The target was a bacterial FeoA-like domain-containing protein, from a family associated with ferrous iron transport. Its site combined an exposed β-strand, neighbouring loops and a partly hydrophobic helical surface.

Target sequence: MHNREDIIPLAELRAGQKARVIYTSVYGRGLLQHLADMGISEGSEIEVIAPGRPGPFLIEIKNTSLAIGQGIANKIMVDQKV

Starting minibinder, 93 residues: SKEYEKIYETASKMKDIVKAGNPEGAEEARKLFIELARLVGENGLDVVMSLRNDPAAFGLPYEEARKAIKFIYDGKILTIDEFIEVIKKLINQ

A model of the two together, with the target as the first chain:
Amino acid sequence: MHNREDIIPLAELRAGQKARVIYTSVYGRGLLQHLADMGISEGSEIEVIAPGRPGPFLIEIKNTSLAIGQGIANKIMVDQKV
Amino acid sequence: SKEYEKIYETASKMKDIVKAGNPEGAEEARKLFIELARLVGENGLDVVMSLRNDPAAFGLPYEEARKAIKFIYDGKILTIDEFIEVIKKLINQ
């Protein structure tokens, strides 16, 4: 069954899960561009290495490791990959 | 403030490794990256950090090598030098 439940905040993913960035709900005009500069943009494929409890939400995008605070991770919406 | 001093120390160690200009430093830099990210999260700083997983980048001159680590804080993208200055200001508040 396909439904909108496949689009969730990045912060809700578990270690080893892969997903594709759909959109972000961040505010502050430069933040979206800065995330894109780090590899977080619509269509980006990510893998969760460590969920942020406690500590950072750690992800991998190609050759880059990213650590994301909980607040920002809650604002990055991903399509959970099956 | 003592809560930010460990963040400052860890970021400074990362900067020192980048300045050394050796590809061999990449593994230690990754360990410090994970530690720094943990400390930032524990202190409630809403920051995105990135580190390129490429030892060759650490063998470049500092101005190029420091591009391997970036920060987004308060809507701004920062170098490791700029991030350290932000933390110093937080310590002094």
């Amino acid at each position: 069954m396909h439904n909108r439940e496949d689009i969730i905040p990045l912060a809700e993913l578990r270690a080893g899960q892969k997903a594709r960035v759909i959109y972000t709900s961040v505010y502050g005009r430069g933040l979206l561009q800065h995330l894109a500069d780090m590899g977080i943009s619509e269509g980006s494929e990510i893998e969760v290495i460590a969920p942020g409890r406690p500590g950072p939400f750690l992800i991998e995008i190609k050759n880059t490791s990213l650590a994301i605070g909980q607040g920002i991770a809650n604002k990055i919406m991903v399509d959970q990959k099956v | 403030s003592k809560e930010y001093e460990k963040i400052y120390e860890t970021a400074s160690k990362m900067k020192d490794i980048v300045k050394a200009g050796n590809p061999e430093g990449a593994e230690e830099a990754r360990k410090l990256f994970i530690e720094l990210a943990r400390l930032v999260g524990e202190n409630g700083l809403d920051v995105v950090m990135s580190l390129r997983n490429d030892p060759a980048a650490f063998g470049l001159p500092y101005e190029e090598a420091r591009k391997a680590i970036k920060f987004i804080y308060d809507g701004k993208i920062l170098t490791i030098d700029e991030f350290i200055e932000v933390i110093k200001k937080l310590i002094n508040q």

Binder M49 and L51 initially paired with target A67 and S65 through backbone hydrogen bonds, with the binder's second helix lying alongside. All structures and outcomes here came from prediction rather than measurement. Residues belong to the binder unless labelled as the target's.

## Step 1

F33Y/D46E/K76E/I77T altered F33, which lay against target S65–A67, D46 at target G71, and two residues near target H34. The predicted effect on binding was strongly unfavorable. No reliable pose emerged, leaving the cause unclear.

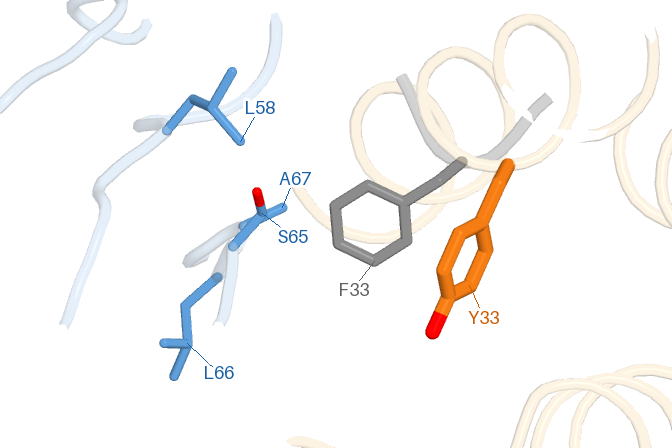
F33Y overlaid on the parent's pose near target L58 and S65–A67, with the old side chain gray, the new orange and target residues blue. In every panel, a dashed line is a polar contact in that particular model; only those that persist from model to model count as bonds in the text.

## Step 2

In R30K/G41A/V48D, R30 had formed a salt bridge with target E60, G41 lacked steady contacts, and V48 touched target L35, M38, I68 and I72. Predicted association was favored over the start, and this became the parent sequence. K30 kept the bridge, A41 reached target G55 and P56, and D48 hydrogen-bonded to target H34 and the target G69 backbone. These polar partners may explain how a carboxylate suited an otherwise greasy patch.

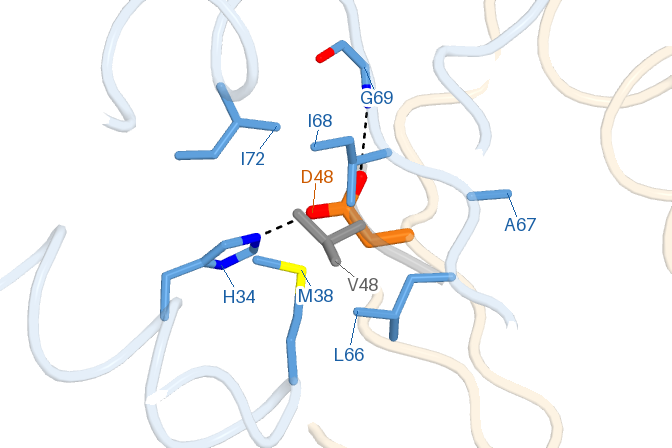
V48D among target H34, M38, I68 and G69.

## Step 3

F33L/A37I/A41G/N53W changed three helix residues facing the target's strand and G55–P56 loop, plus N53, which bonded to target N63 and S65. The complex was predicted to bind far less tightly than the parent. It had no dependable pose; crowding by isoleucine or tryptophan was one possibility.

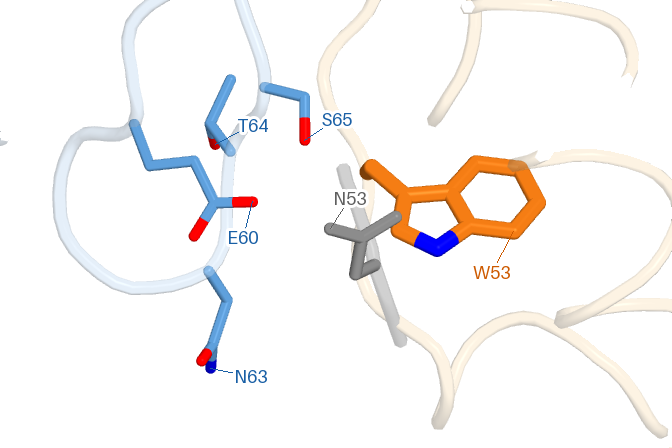
N53W overlaid on the parent's pose near target E60 and N63–S65.

## Step 4

R38N/D48S/R52A/N53Y replaced two arginines that grazed the target, along with the hydrogen-bonding D48 and N53. The computed effect was unfavorable. S48 lost target H34, M38 and I68, while Y53 kept only its backbone bond to target N63. These losses probably outweighed N38's contact with target P56.

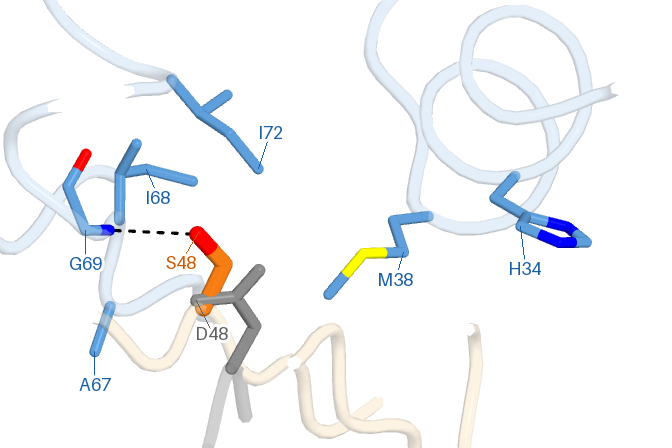
D48S near target H34, M38 and G69.

## Step 5

K30Y/A41M/L51T/N53Y altered residues contacting target E60, P56, S65 and N63, respectively. Modelled association was strongly disfavored. No convincing pose formed, though tyrosine at 30 could not have preserved the salt bridge.

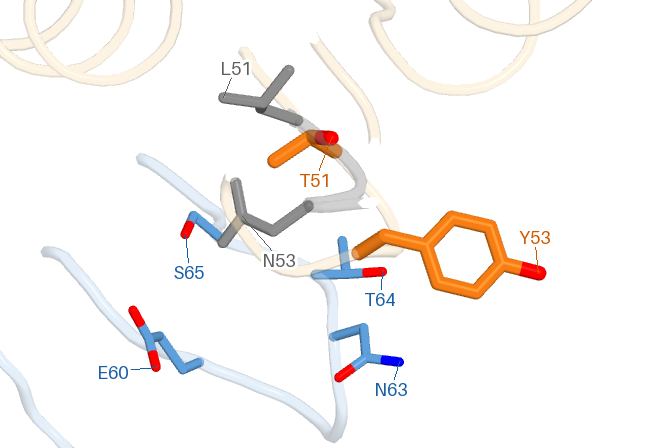
N53Y and L51T overlaid on the parent's pose near target N63–S65.

## Step 6

In I34L/L51W/R52E/K70E, I34 had touched target L58, L51 and R52 lay along the paired strand, and K70 bonded to the backbone of target D37. Much weaker binding was predicted. The pose was uncertain, but E70 might have been repelled by that aspartate.

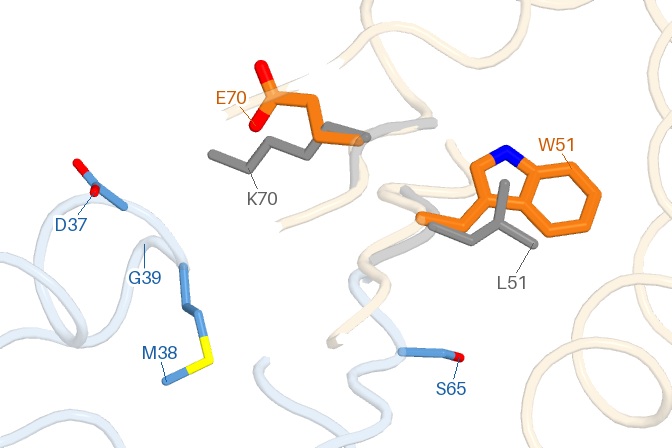
L51W and K70E overlaid on the parent's pose near target D37 and S65.

## Step 7

R38Y/R52P/I69V changed peripheral residues: R38 grazed target P56, R52 grazed target N63 and T64, and I69 had no steady partner. The predicted effect was essentially null, so the parent sequence stayed. Y38 settled against target G55 and P56, apparently without net benefit.

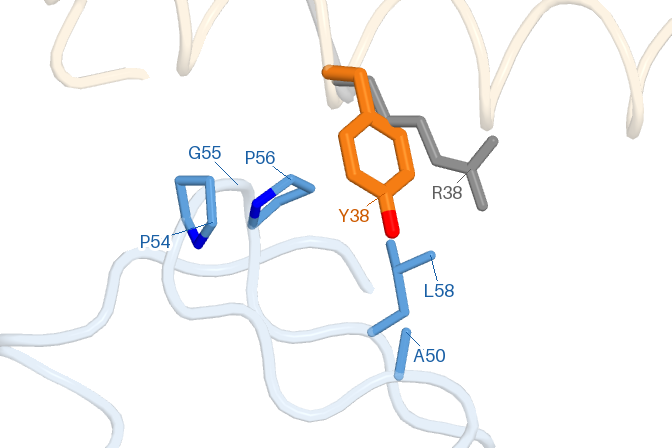
R38Y beside target G55 and P56.

## Step 8

S50Y/L51V/K70N replaced residues contacting target L66, S65 and D37. Computed association was strongly disfavored. Y50 reached target H34, L35 and M38, while D48 lost target H34 and M38, suggesting that the ring competed with its neighbour.

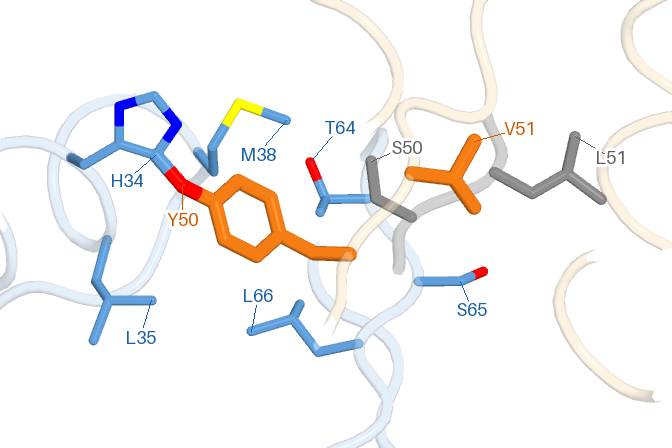
S50Y and L51V near target H34, M38, S65 and L66.

## Step 9

F33W/S50K/R52P/I84L enlarged two residues touching target L66 and changed the peripheral R52 and noncontacting I84. The complex was expected to bind far less tightly. W33 added target L58 and K50 reached target D37, which K70 and I72 lost. The extra bulk may have disturbed the existing fit.

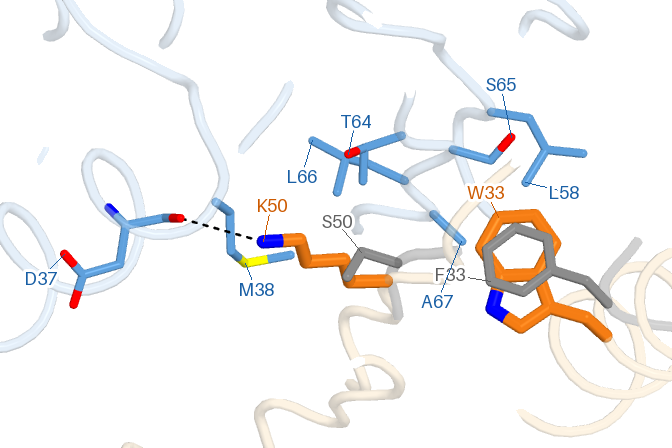
F33W and S50K near target D37, L58 and L66.

## Step 10

A41L/R52Q/I77M changed residues beside target G55–P56, N63 and D37. The modelled effect was about neutral, and the changes were not kept. L41 and M77 retained their predecessors' partners and Q52 leaned on target N63, suggesting some tolerance at these positions.

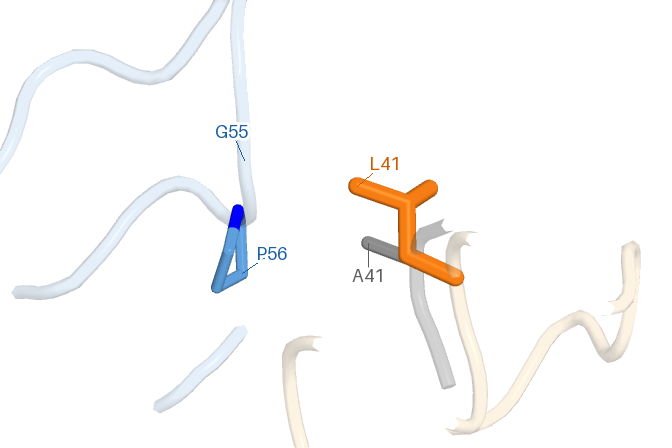
A41L beside target G55 and P56.

## Step 11

R38Y/D46V/R52P/I77L replaced both peripheral arginines, the now noncontacting D46, and I77 at target D37. Predicted association was favored, making this the parent sequence. Y38 rested on target P56, L77 kept target D37, and new hydrogen bonds joined K30 to target S65 and N53 to target E60. Because R38Y/R52P also appeared in the neutral step 7, D46V or I77L may have mattered, but neither was tested alone.

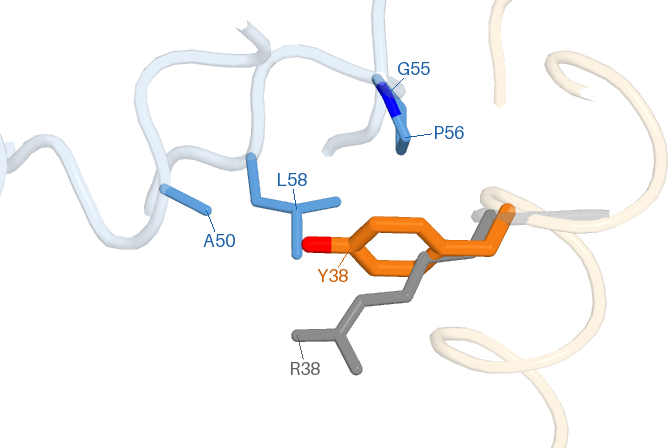
R38Y near target P56 and L58.

## Step 12

Of the residues changed in T10V/A41H/V46P/G59A, only A41 had a steady partner, target G55. Predicted binding was about as tight as that of the parent, which was retained. H41 bonded to the backbone of target G55, perhaps offsetting the loss of the two hydrogen bonds gained in step 11.

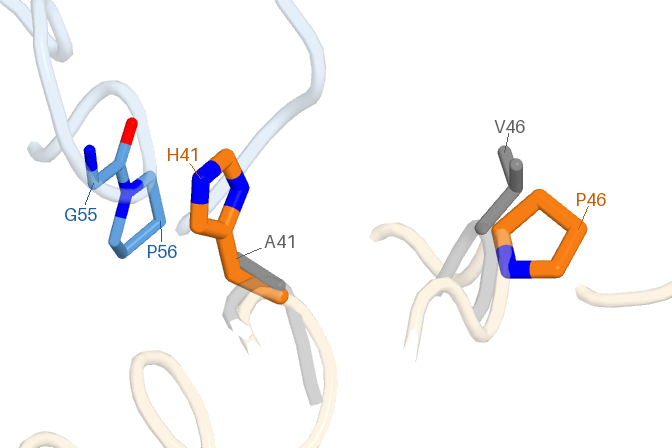
A41H and V46P with target G55 and P56.

## Step 13

A37L/M49W/N53I/D54R altered A37 at target P56, M49 at target A67, and two loop residues by target N63. The computed effect was strongly unfavorable. No trustworthy pose resulted, though isoleucine could not have reproduced asparagine's side-chain hydrogen bonds.

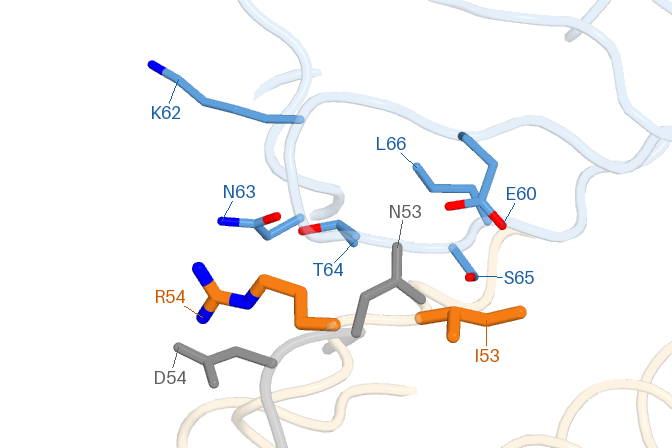
N53I and D54R overlaid on the parent's pose near target E60, N63 and S65.

## Step 14

K19E/D48A/L77K changed the noncontacting K19, D48 at target H34 and G69, and L77 at target D37. Modelled association was disfavored relative to the parent. K77 formed a salt bridge with target D37, but A48 lacked both of aspartate's hydrogen bonds, plausibly the greater cost.

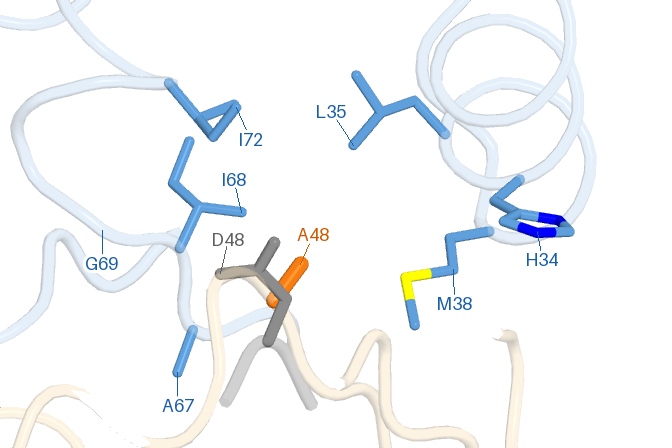
D48A near target H34, M38, I68 and G69.

## Step 15

D48Y/P52Q/I72Y replaced two residues contacting target H34 and M38, plus P52 near target N63. The complex was predicted to bind less tightly. Y48 spread across the hydrophobic patch and Y72 reached target L31, yet broader packing seemingly failed to replace D48's hydrogen bonds.

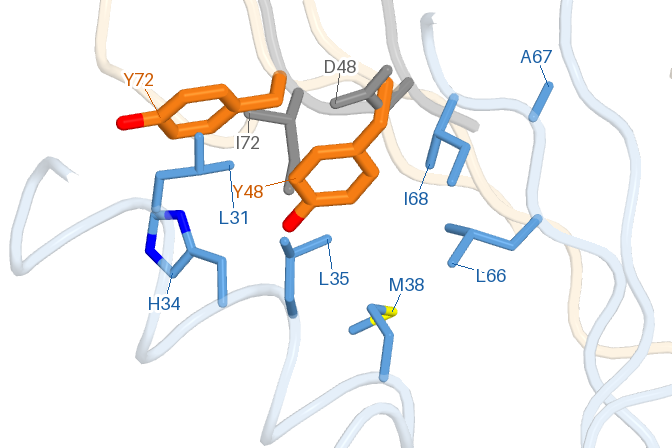
D48Y and I72Y near target L31, H34 and M38.

## Step 16

In A37S/N53E/I72L, A37 had touched target P56, N53 bonded to target E60, N63 and S65, and I72 covered target H34 and M38. The predicted effect was strongly unfavorable. E53 placed a negative charge beside target E60, a likely source of repulsion, and D48 lost its bond to target H34.

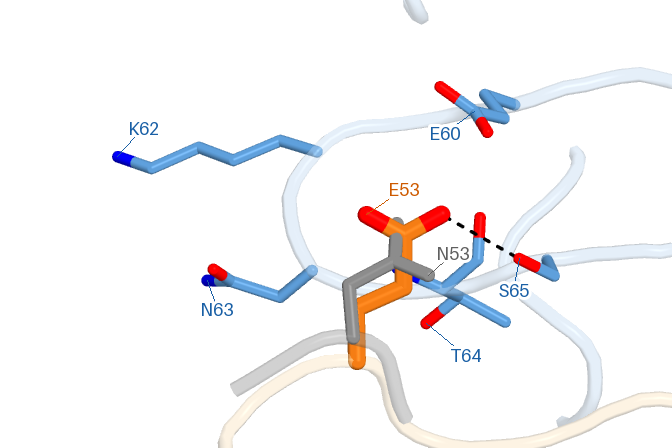
N53E beside target E60, N63 and S65.

## Step 17

A41S/M49Q/L77Y changed residues contacting target G55, A67 and D37. Computed association was strongly disfavored. Q49 preserved strand pairing, but S41 only skimmed the target loop, Y77 shifted to target H34, and I72 lost target M38. Packing on both flanks may have suffered.

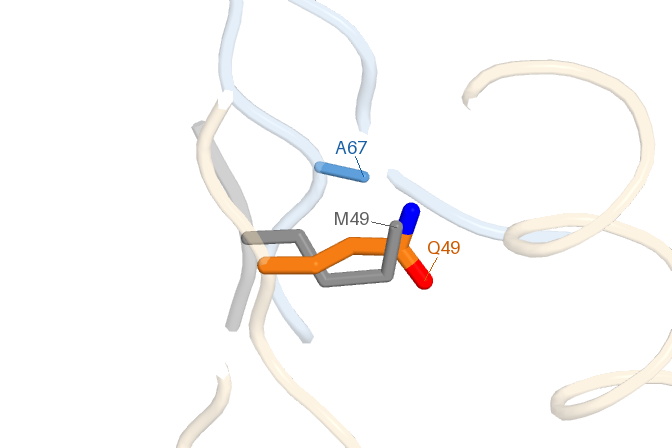
M49Q beside target A67.

## Step 18

Y38F/P52D/K67N/D81E altered Y38 at target P56, P52 near target N63, and two noncontacting residues. The complex was expected to bind much less tightly. F38 kept target P56 and added target L58, while the hydrogen bonds gained in step 11 vanished. Step 12 had tolerated that loss, so the contacts left this drop unexplained.

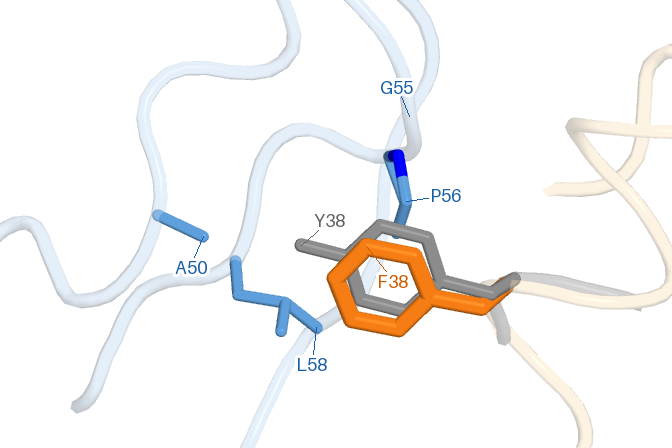
Y38F near target P56 and L58.

## Step 19

S50I/I72V/L77E changed S50 at target L66, I72 at target H34 and M38, and L77 at target D37. The modelled effect was strongly unfavorable. I50 gained target M38 as V72 lost it, and E77 sat close to target D37, probably repelling it.

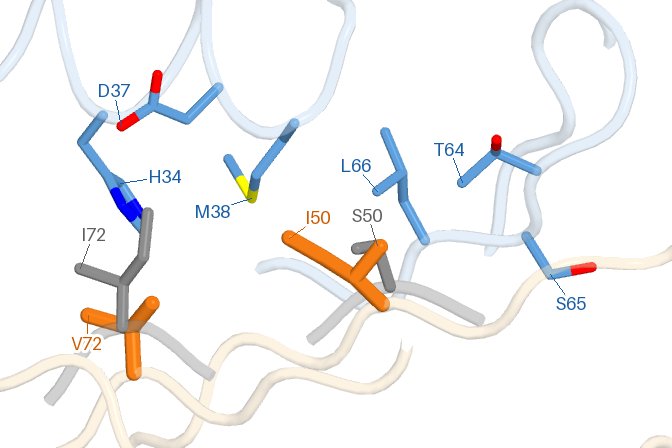
S50I and I72V near target H34, M38 and L66.

## What the predictions favored

The best design came from step 11 and carried R30K/Y38-containing changes from two rounds: R30K/G41A/V48D and R38Y/D46V/R52P/I77L. It had a confidently modelled interface and was predicted to bind far better than the start.

Final sequence: SKEYEKIYETASKMKDIVKAGNPEGAEEAKKLFIELAYLVAENGLVVDMSLPNDPAAFGLPYEEARKAIKFIYDGKLLTIDEFIEVIKKLINQ

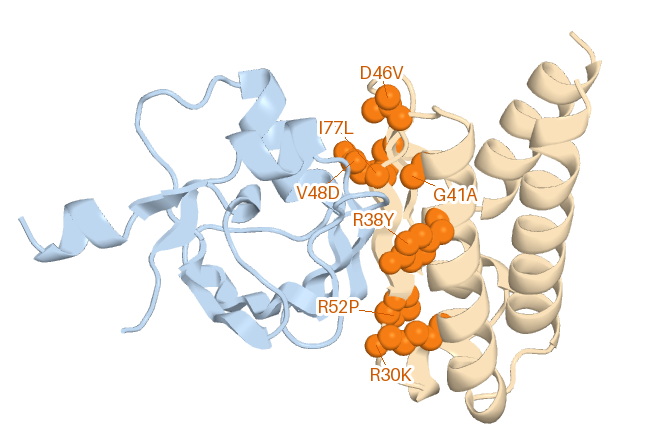
The final complex, with the target pale blue, the binder pale orange and side chains that differ from the start as orange spheres.

Because changes always came in groups, preferences at single positions remained inferences. The predictions favored a binder strand paired through M49 and L51 with target A67 and S65, with F33 lying across it. Short polar side chains anchored its ends: aspartate at 48 for target H34 and G69, and asparagine at 53 for target E60 and S65. A positive residue at 30 complemented target E60. On the flanks, small A37 and aromatic Y38 met target P56, nonpolar I72 covered target H34 and M38, and position 77 accepted isoleucine, leucine or methionine.

Positions 41 and 52 tolerated several side chains. The predictions argued against enlarging S50, giving up the hydrogen bonds of D48 or N53, and placing acidic residues beside target D37 or E60.